Changes to a nanobody against a Streptosporangiaceae acyl carrier protein

The serine of an Asp-Ser-Leu motif, where acyl carrier proteins typically carry their phosphopantetheine arm, marked one edge of the site on this Streptosporangiaceae acyl carrier protein. From there, the site ran along a helix of aliphatic and acidic side chains, through a loop and into another helical stretch. The binder was a 123-residue nanobody (VHH). All structures and binding effects described here were computed, and none was measured.

Target sequence: MNTAVHPKIAAILRRIGQLPESTEITPGQKLQDDLGIDSLKLIDVVVNVEEELGVVLDDEDIHGFGTVGDIDRYVAGLTGS

Starting nanobody: QVKLEESGGGSVQAGGSLRLSCAASGHYFNHALVGWFRQVPGKEREGVARILTSDGRTWYADSVRDRFTISQDNAKNTVYLQMNSLKLEDTAIYYCTLLFVDEDSGGELATVWGQGTQVTVSS

Structure prediction before any mutation:
């Protein structure tokens, strides 16, 4: 059971969400309601994840991202975890 | 109603070049992710290239790096994929995609796909 979010993903979410560096990022948090990541910011999250983790996210799968865990699990699947 | 019109595909000998175009009807979104995916029948589609329209950042799949270039012309609401040094392995259907915030739907994230453009590379 993976209860920790990839450190790079957590850092990206703090930066794009304009959250304090000390903010705890957990899989159950809702991107919009808990972290203030609306659709415009989600585009920025996708760009940073692709660049920093060396992955390409499928546009159809991005629509399903509602929580931090949705992103974290999806990216883990791409990197062959 | 945003639509994508793709053009520029076709057949070419290995080592040749093609240029794909993807034109959006309506306004070109100021902050949108435009790219190409490609698919060989029977296989999963794969990302080829992306551009972020607001600042012009681009990135590419490793298999096409240094051979393909994605660029934009905001005056024409068009993104281009210049494909040089084409290989047999580049044969696929190429789909342009646009990921953007749809203000008419209350600011929801939306995706539009082009109809697909066949690229065939022969020896």
């Amino acid at each position: 059971m993976n209860t920790a979010v990839h450190p790079k993903i957590a850092a990206i979410l703090r930066r794009i969400g304009q959250l304090p560096e000390s903010t705890e990022i957990t899989p159950g948090q809702k991107l919009q309601d808990d972290l203030g990541i609306d659709s415009l910011k989600l585009i920025d999250v996708v760009v940073n994840v692709e660049e920093e983790l060396g992955v390409v996210l499928d546009d159809e799968d991005i629509h399903g991202f509602g929580t931090v865990g949705d992103i974290d699990r999806y990216v883990a699947g791409l990197t062959g975890s | 109603q945003v639509k994508l019109e793709e053009s520029g595909g076709g057949s070419v000998q290995a080592g040749g070049s093609l240029r794909l175009s993807c034109a959006a009807s309506g306004h070109y979104f100021n902050h949108a992710l435009v790219g190409w995916f490609r698919q060989v029948p029977g296989k999963e589609r794969e990302g080829v290239a992306r551009i972020l329209t607001s600042d012009g950042r681009t990135w590419y799949a490793d298999s096409v790096r240094d051979r393909f270039t994605i660029s934009q012309d905001n005056a024409k609401n068009t993104v281009y994929l210049q494909m040089n040094s084409l290989k047999l392995e580049d044969t696929a259907i190429y789909y342009c995609t646009l990921l953007f915030v749809d203000e008419d739907s209350g600011g929801e994230l939306a995706t539009v796909w082009g109809q697909g453009t066949q690229v065939t590379v022969s020896s």

Residues are numbered sequentially along each chain, without an antibody numbering scheme. Every change was made in the binder, and each mutant was built on and compared with the best design so far.

1. A32N replaced Ala32 in CDR1, which had no consistent contact with the target. In this mutant, the binder's predicted hold on the target was stronger, and the change was carried forward. Asn32 made no consistent contact either, so the contacts did not explain the gain. An indirect effect on the shape of CDR1 was one possibility.

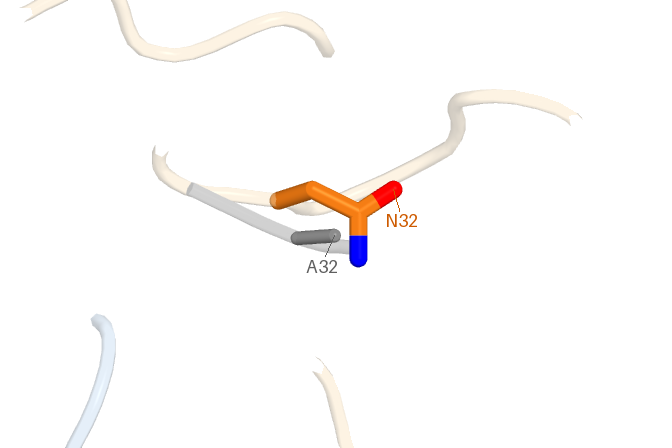
A32N, with the old side chain in gray and the new one in orange; target residues, blue in these close-ups, were too distant to be drawn. In every panel, a dashed line is a polar contact in that particular model; only those that persist from model to model count as bonds in the text.

2. T111D changed Thr111 in CDR3, which lay against the target's Asp59 and His63 and hydrogen-bonded to His63. The computed effect on binding was about neutral, and Thr111 stayed. Asp111 kept the His63 hydrogen bond and the contact with Asp59. The target's Glu60 lost its hydrogen bond to the binder's Trp113 but gained a salt bridge with Arg45. Keeping the bond to His63 may have made an extra negative charge tolerable on this acidic surface.

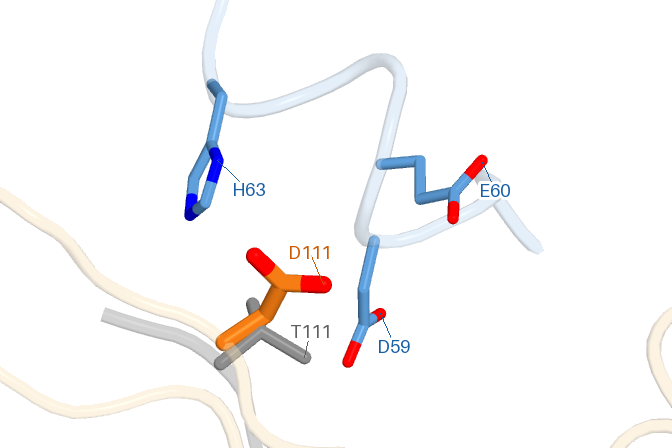
T111D with the target's Asp59, Glu60 and His63.

3. R50S shortened Arg50 in CDR2, which formed salt bridges with the target's Glu50 and Asp59 and a hydrogen bond to its Leu57 backbone. Following this change, the binder was predicted to bind far more weakly, and Arg50 was retained. The mutant could not be placed reliably on the target, so its contacts were unknown. Serine was probably too short to span the two carboxylates.

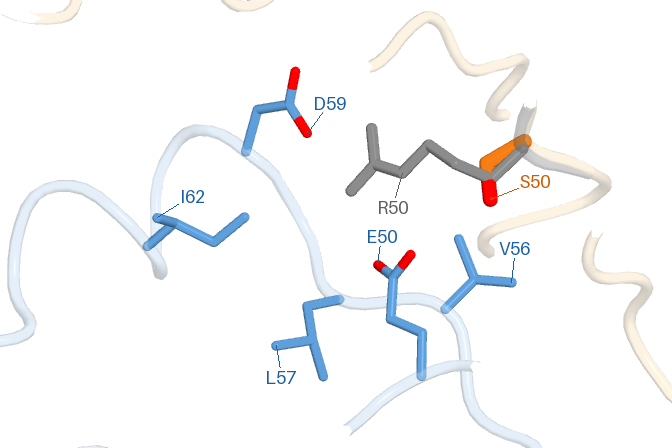
R50S laid onto the earlier design's pose, with the target's Glu50, Val56, Leu57, Asp59 and Ile62.

4. R50H put an imidazole in place of the same arginine, the link between the target's Glu50, Asp59 and Leu57 backbone. With histidine in place, the binder roughly matched the best design so far in predicted binding, and the change was not adopted. His50 hydrogen-bonded to both carboxylates and touched the target's Val56, while several neighboring contacts shifted. This suggested that reaching both acids mattered more than forming salt bridges with them.

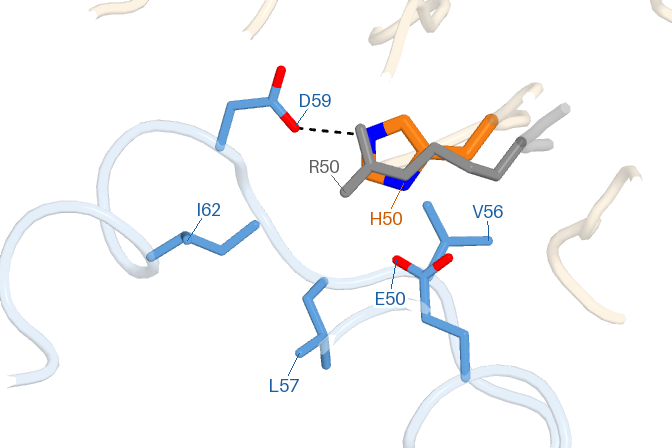
R50H with the target's Glu50, Val56, Leu57, Asp59 and Ile62.

5. L99M changed Leu99 in CDR3, which only grazed the target's Ile43, Asp59, Ile62 and His63. The modelled complex was tighter than that of the best design so far, and Met99 was carried forward with Asn32. Methionine settled against Asp59 and Ile62. The binder's Phe37 also reached Asp59, and its Leu109 gained contact with His63, including a backbone hydrogen bond. The flexible, unbranched side chain probably filled a space that leucine had fitted loosely.

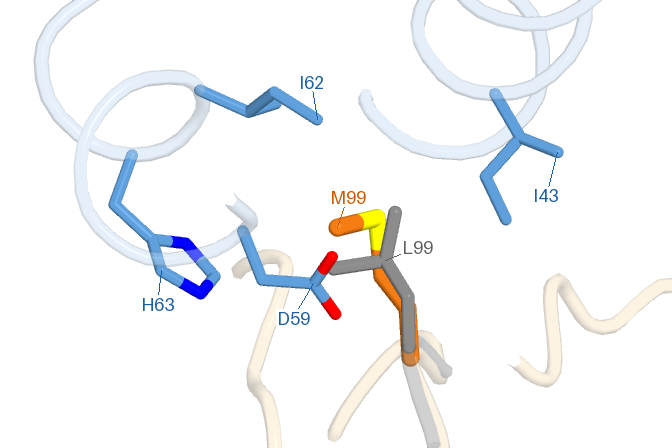
L99M with the target's Ile43, Asp59, Ile62 and His63.

6. L109F enlarged Leu109 in CDR3, which rested against the target's Leu42, Ile43 and His63 and hydrogen-bonded to His63 through its backbone. The change was predicted to reduce affinity sharply and was dropped. Phe109 touched Ile43 and Ile62 but gave up Leu42 and His63, and the binder's Thr111 lost a hydrogen bond to Asp59. The rigid ring seemed to fit this hydrophobic patch poorly and to disturb the adjoining part of CDR3.

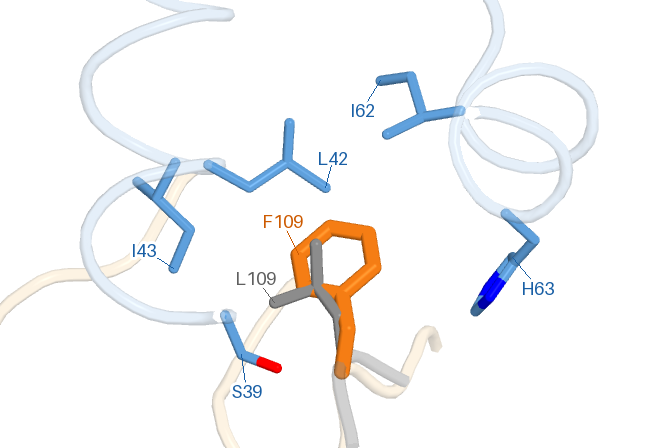
L109F with the target's Ser39, Leu42, Ile43, Ile62 and His63.

7. R50N substituted a short amide for Arg50, which still engaged the target's Glu50, Asp59 and Leu57 backbone. In this mutant, the binder's predicted hold was much weaker, and arginine stayed. Asn50 hydrogen-bonded only to Glu50, and the binder's Leu33 came away from the target's Ile43, Val46 and Val47. Taken with serine and histidine, this suggested that the position needed to reach Asp59 as well as Glu50.

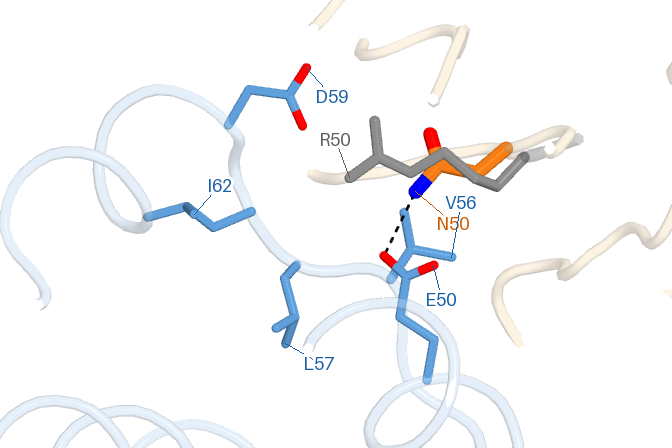
R50N with the target's Glu50, Val56, Leu57, Asp59 and Ile62.

8. V101L lengthened Val101 in CDR3, which sat against the target's Ser39 and Leu40. The computed effect on binding was roughly neutral, so valine remained. Leu101 touched the same residues, while backbone hydrogen bonds from the binder's Gly107 to Ser39 and from its Leu109 to His63 disappeared. The position appeared to accept either aliphatic side chain, with the extra carbon finding no new partner.

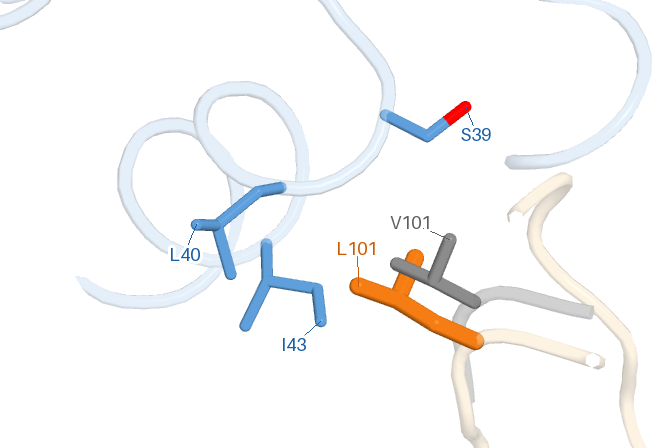
V101L with the target's Ser39, Leu40 and Ile43.

9. E108L removed the charge of Glu108 in CDR3, which merely brushed the target's Ser39. Following this change, the binder was expected to bind about as strongly as before, and Glu108 stayed. Leu108 was just as marginal to the interface. The side chain probably lay too far out for its charge or hydrophobicity to matter much.

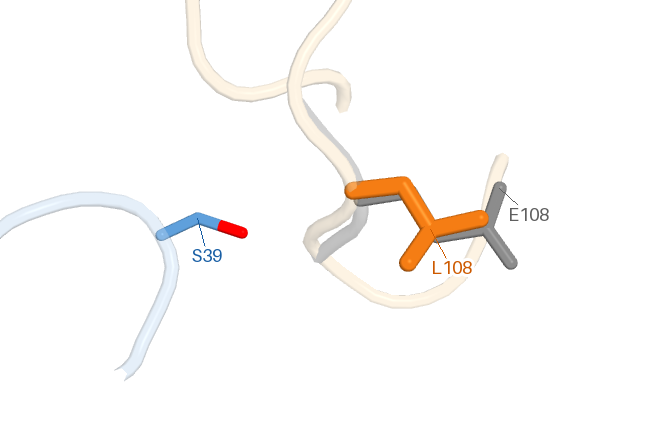
E108L with the target's Ser39.

10. R57T replaced Arg57 in CDR2, which formed a salt bridge with the target's Glu51. With threonine in place, the binder fell far below the best design so far in predicted binding, and the change was discarded. Thr57 scarcely reached Val47 or Glu51. The binder's Trp59 gained contact with Val56 but lost Val47, Glu51 and its hydrogen bond to Glu50. A short, neutral side chain apparently could not secure this end of the target's helix.

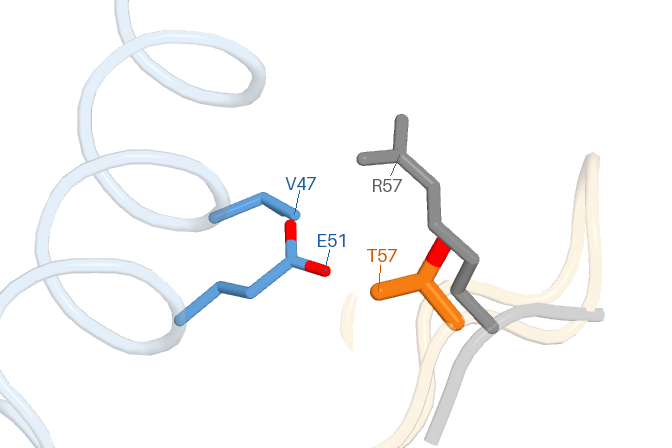
R57T with the target's Val47 and Glu51.

11. R57Y exchanged the same arginine, partner of the target's Glu51, for an aromatic residue. The modelled complex was less tight than that of the best design so far, and Arg57 was kept. Tyr57 lay against Val47 and Glu51 without a salt bridge. The binder's Trp59 shifted from Val47 toward Val55 and Val56, and its Phe37 lost Leu57 and Asp59. Tyrosine's reach may have made it less costly than threonine, but neither supplied a positive charge.

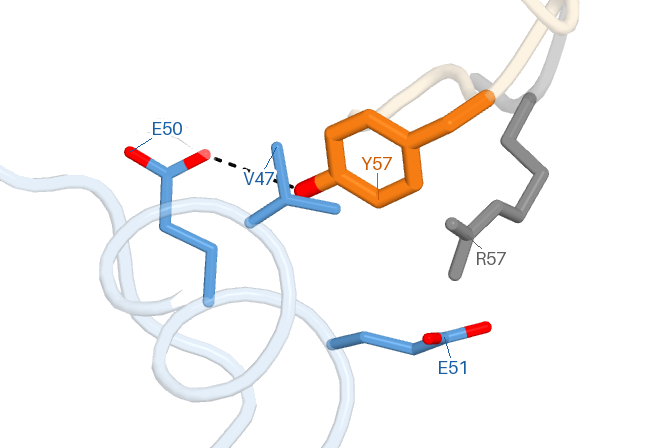
R57Y with the target's Val47, Glu50 and Glu51.

12. T111N changed Thr111, which by now touched and hydrogen-bonded to both Asp59 and His63 of the target. The change was predicted to reduce affinity and was not kept. Asn111 stayed against Asp59 but hydrogen-bonded to Glu60 instead, leaving His63, and the binder's Phe37 lost contact with Asp59. Because the similarly sized aspartate had kept the His63 bond and been tolerated, losing that bond was a likelier cause than size.

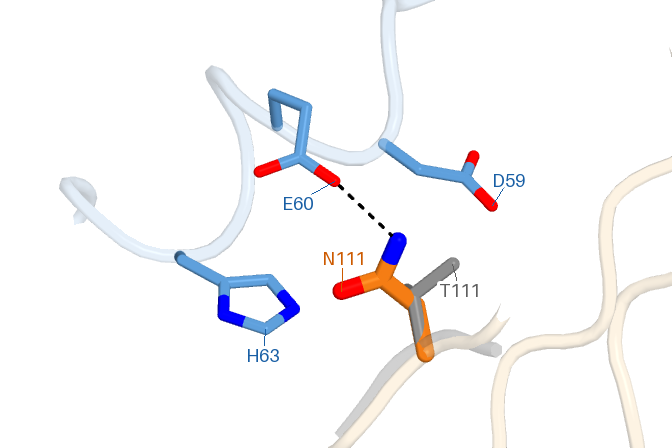
T111N with the target's Asp59, Glu60 and His63.

13. W59P replaced Trp59 in CDR2, which lay across the target's Val47, Glu50 and Glu51 and hydrogen-bonded to Glu50. In this mutant, the binder's predicted hold was stronger, and Pro59 was carried forward with Asn32 and Met99. Proline touched the same residues without the hydrogen bond. The binder's Arg50 gained packing against Glu50, and its Arg57 reached Val47 and hydrogen-bonded to Asn48, although Leu109 lost His63. The compact ring may have let both arginines settle closer to the helix.

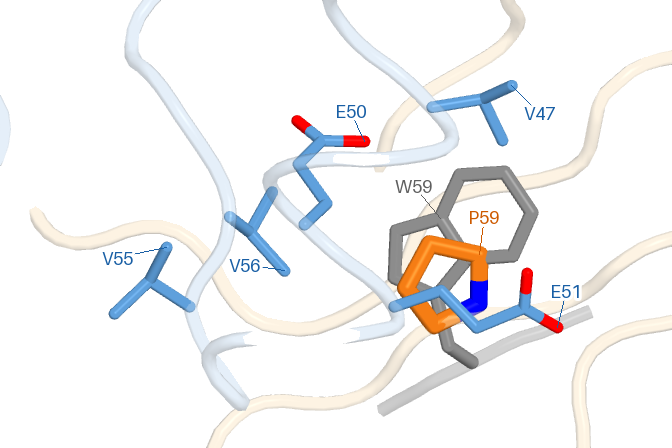
W59P with the target's Val47, Glu50, Glu51, Val55 and Val56.

14. T111S removed the methyl group of Thr111, which was hydrogen-bonded to the target's Asp59 and His63. The computed effect on binding was about neutral, and threonine remained. Ser111 preserved both bonds and the packing, and added a backbone hydrogen bond to His63. The methyl therefore seemed dispensable. As with aspartate, the tolerated side chain was one that still engaged His63.

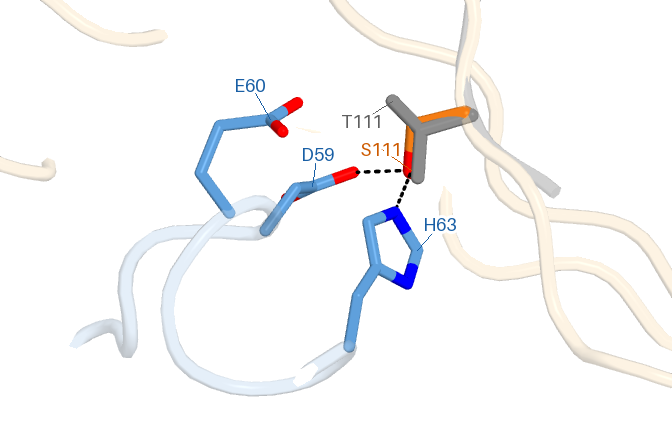
T111S with the target's Asp59, Glu60 and His63.

15. P59K put a long, positive side chain in place of Pro59, which rested on the target's Val47, Glu50 and Glu51. Following this change, the binder was predicted to bind much more weakly, and proline stayed. Lys59 touched only Val56 and formed no salt bridge with the nearby glutamates. The binder's Arg57 lost its packing against Val47 and Glu51 and its bond to Asn48, although Leu109 gained backbone bonds to Ser39 and His63. Covering the helix, as proline and tryptophan both had, seemed more useful here than added charge.

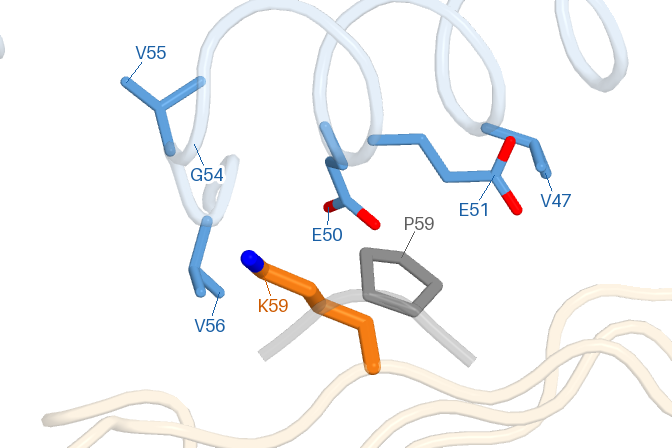
P59K with the target's Val47, Glu50, Glu51, Gly54, Val55 and Val56.

16. L33Y enlarged Leu33 in CDR1, which nestled against the target's Ile43, Val46 and Val47. With tyrosine in place, the binder greatly underperformed the best design so far in predicted binding, and the change was dropped. Tyr33 kept those contacts and added a hydrogen bond to Glu50, while the binder's Arg57 lost its bond to Asn48. The added contact evidently did not compensate. The ring may have crowded the patch, with its hydroxyl intruding on a carboxylate already paired with the binder's Arg50.

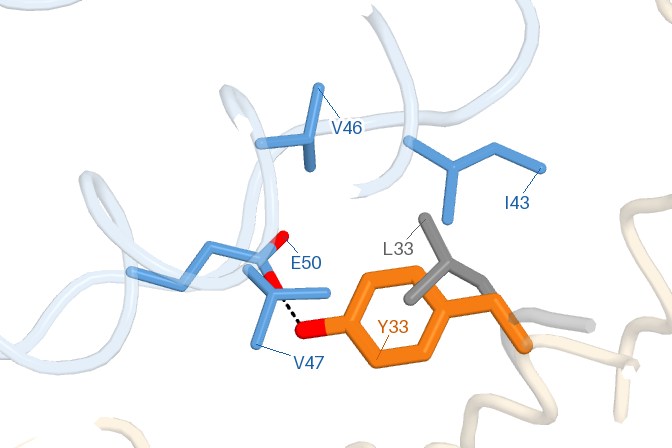
L33Y with the target's Ile43, Val46, Val47 and Glu50.

17. L33F placed a ring without a hydroxyl where Leu33 met the target's Ile43, Val46 and Val47. The modelled complex was less tight than that of the best design so far, and leucine was retained. Phe33 touched the same residues, but the binder's His31 lost Ile43 and its hydrogen bond to Asp44, and Leu52 lost Val47. New contacts joined the binder's Arg57 to Asp44 and its Asp62 to Gly54. Aromatic bulk probably shifted the fit, at a smaller cost than with tyrosine.

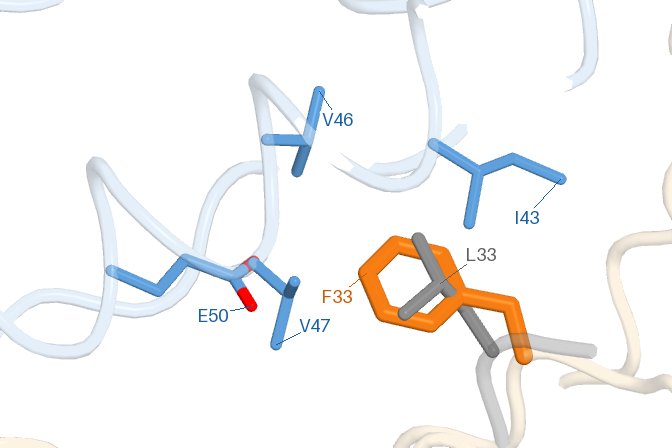
L33F with the target's Ile43, Val46, Val47 and Glu50.

18. G107R added a side chain to Gly107 in CDR3, whose backbone hydrogen-bonded to the target's Ser39. The change was predicted to be roughly affinity-neutral and was not adopted. Arg107 kept the backbone bond and gained no other contact. Since that interaction used the main chain, the side chain probably mattered little.

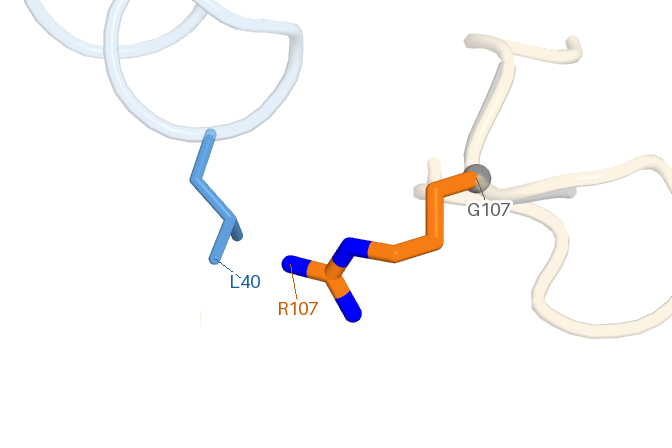
G107R with the target's Leu40.

The best design overall was A32N+L99M+W59P. Its predicted binding was far better than that of the starting nanobody, and its interface was modelled with confidence.

Final nanobody: QVKLEESGGGSVQAGGSLRLSCAASGHYFNHNLVGWFRQVPGKEREGVARILTSDGRTPYADSVRDRFTISQDNAKNTVYLQMNSLKLEDTAIYYCTLMFVDEDSGGELATVWGQGTQVTVSS

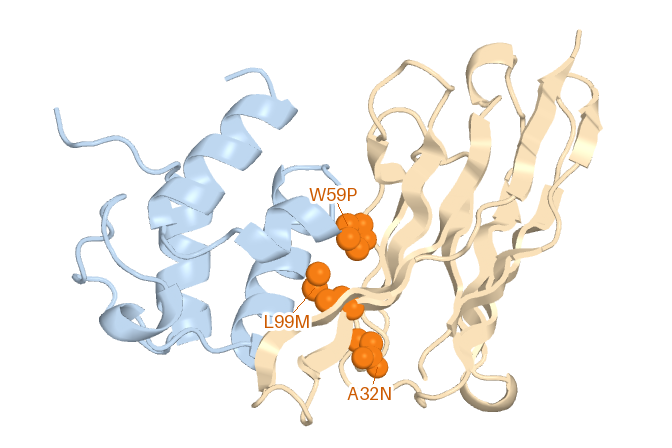
The final complex, with the target in pale blue, the binder in pale orange and the side chains that differ from the start as orange spheres.

The predictions favored a binder that met the target's acids with well-placed polar groups and its hydrophobic surface with aliphatic side chains. Binder position 50 needed to reach both Glu50 and Asp59, which arginine and histidine did. Position 57 favored arginine opposite Glu51, and position 111 a small residue that hydrogen-bonded to His63. The binder's His31, Phe37, Arg45, Leu52, Thr97 and Trp113 also contacted the target but were never varied.

For packing, the predictions favored leucine at binder position 33 against Ile43, Val46 and Val47, leucine at 109 against Leu42 and Ile43, methionine at 99 against Asp59 and Ile62, and proline at 59 against Val47, Glu50 and Glu51. Asparagine was preferred to alanine at 32 despite making no consistent contact, and positions 101, 107 and 108 tolerated the replacements tried. The changes to avoid, by these predictions, were aromatic rings at 33, phenylalanine at 109, serine or asparagine at 50, threonine or tyrosine at 57, asparagine at 111 and lysine at 59. Even on this acidic target, positive charge appeared useful only where it could reach a carboxylate.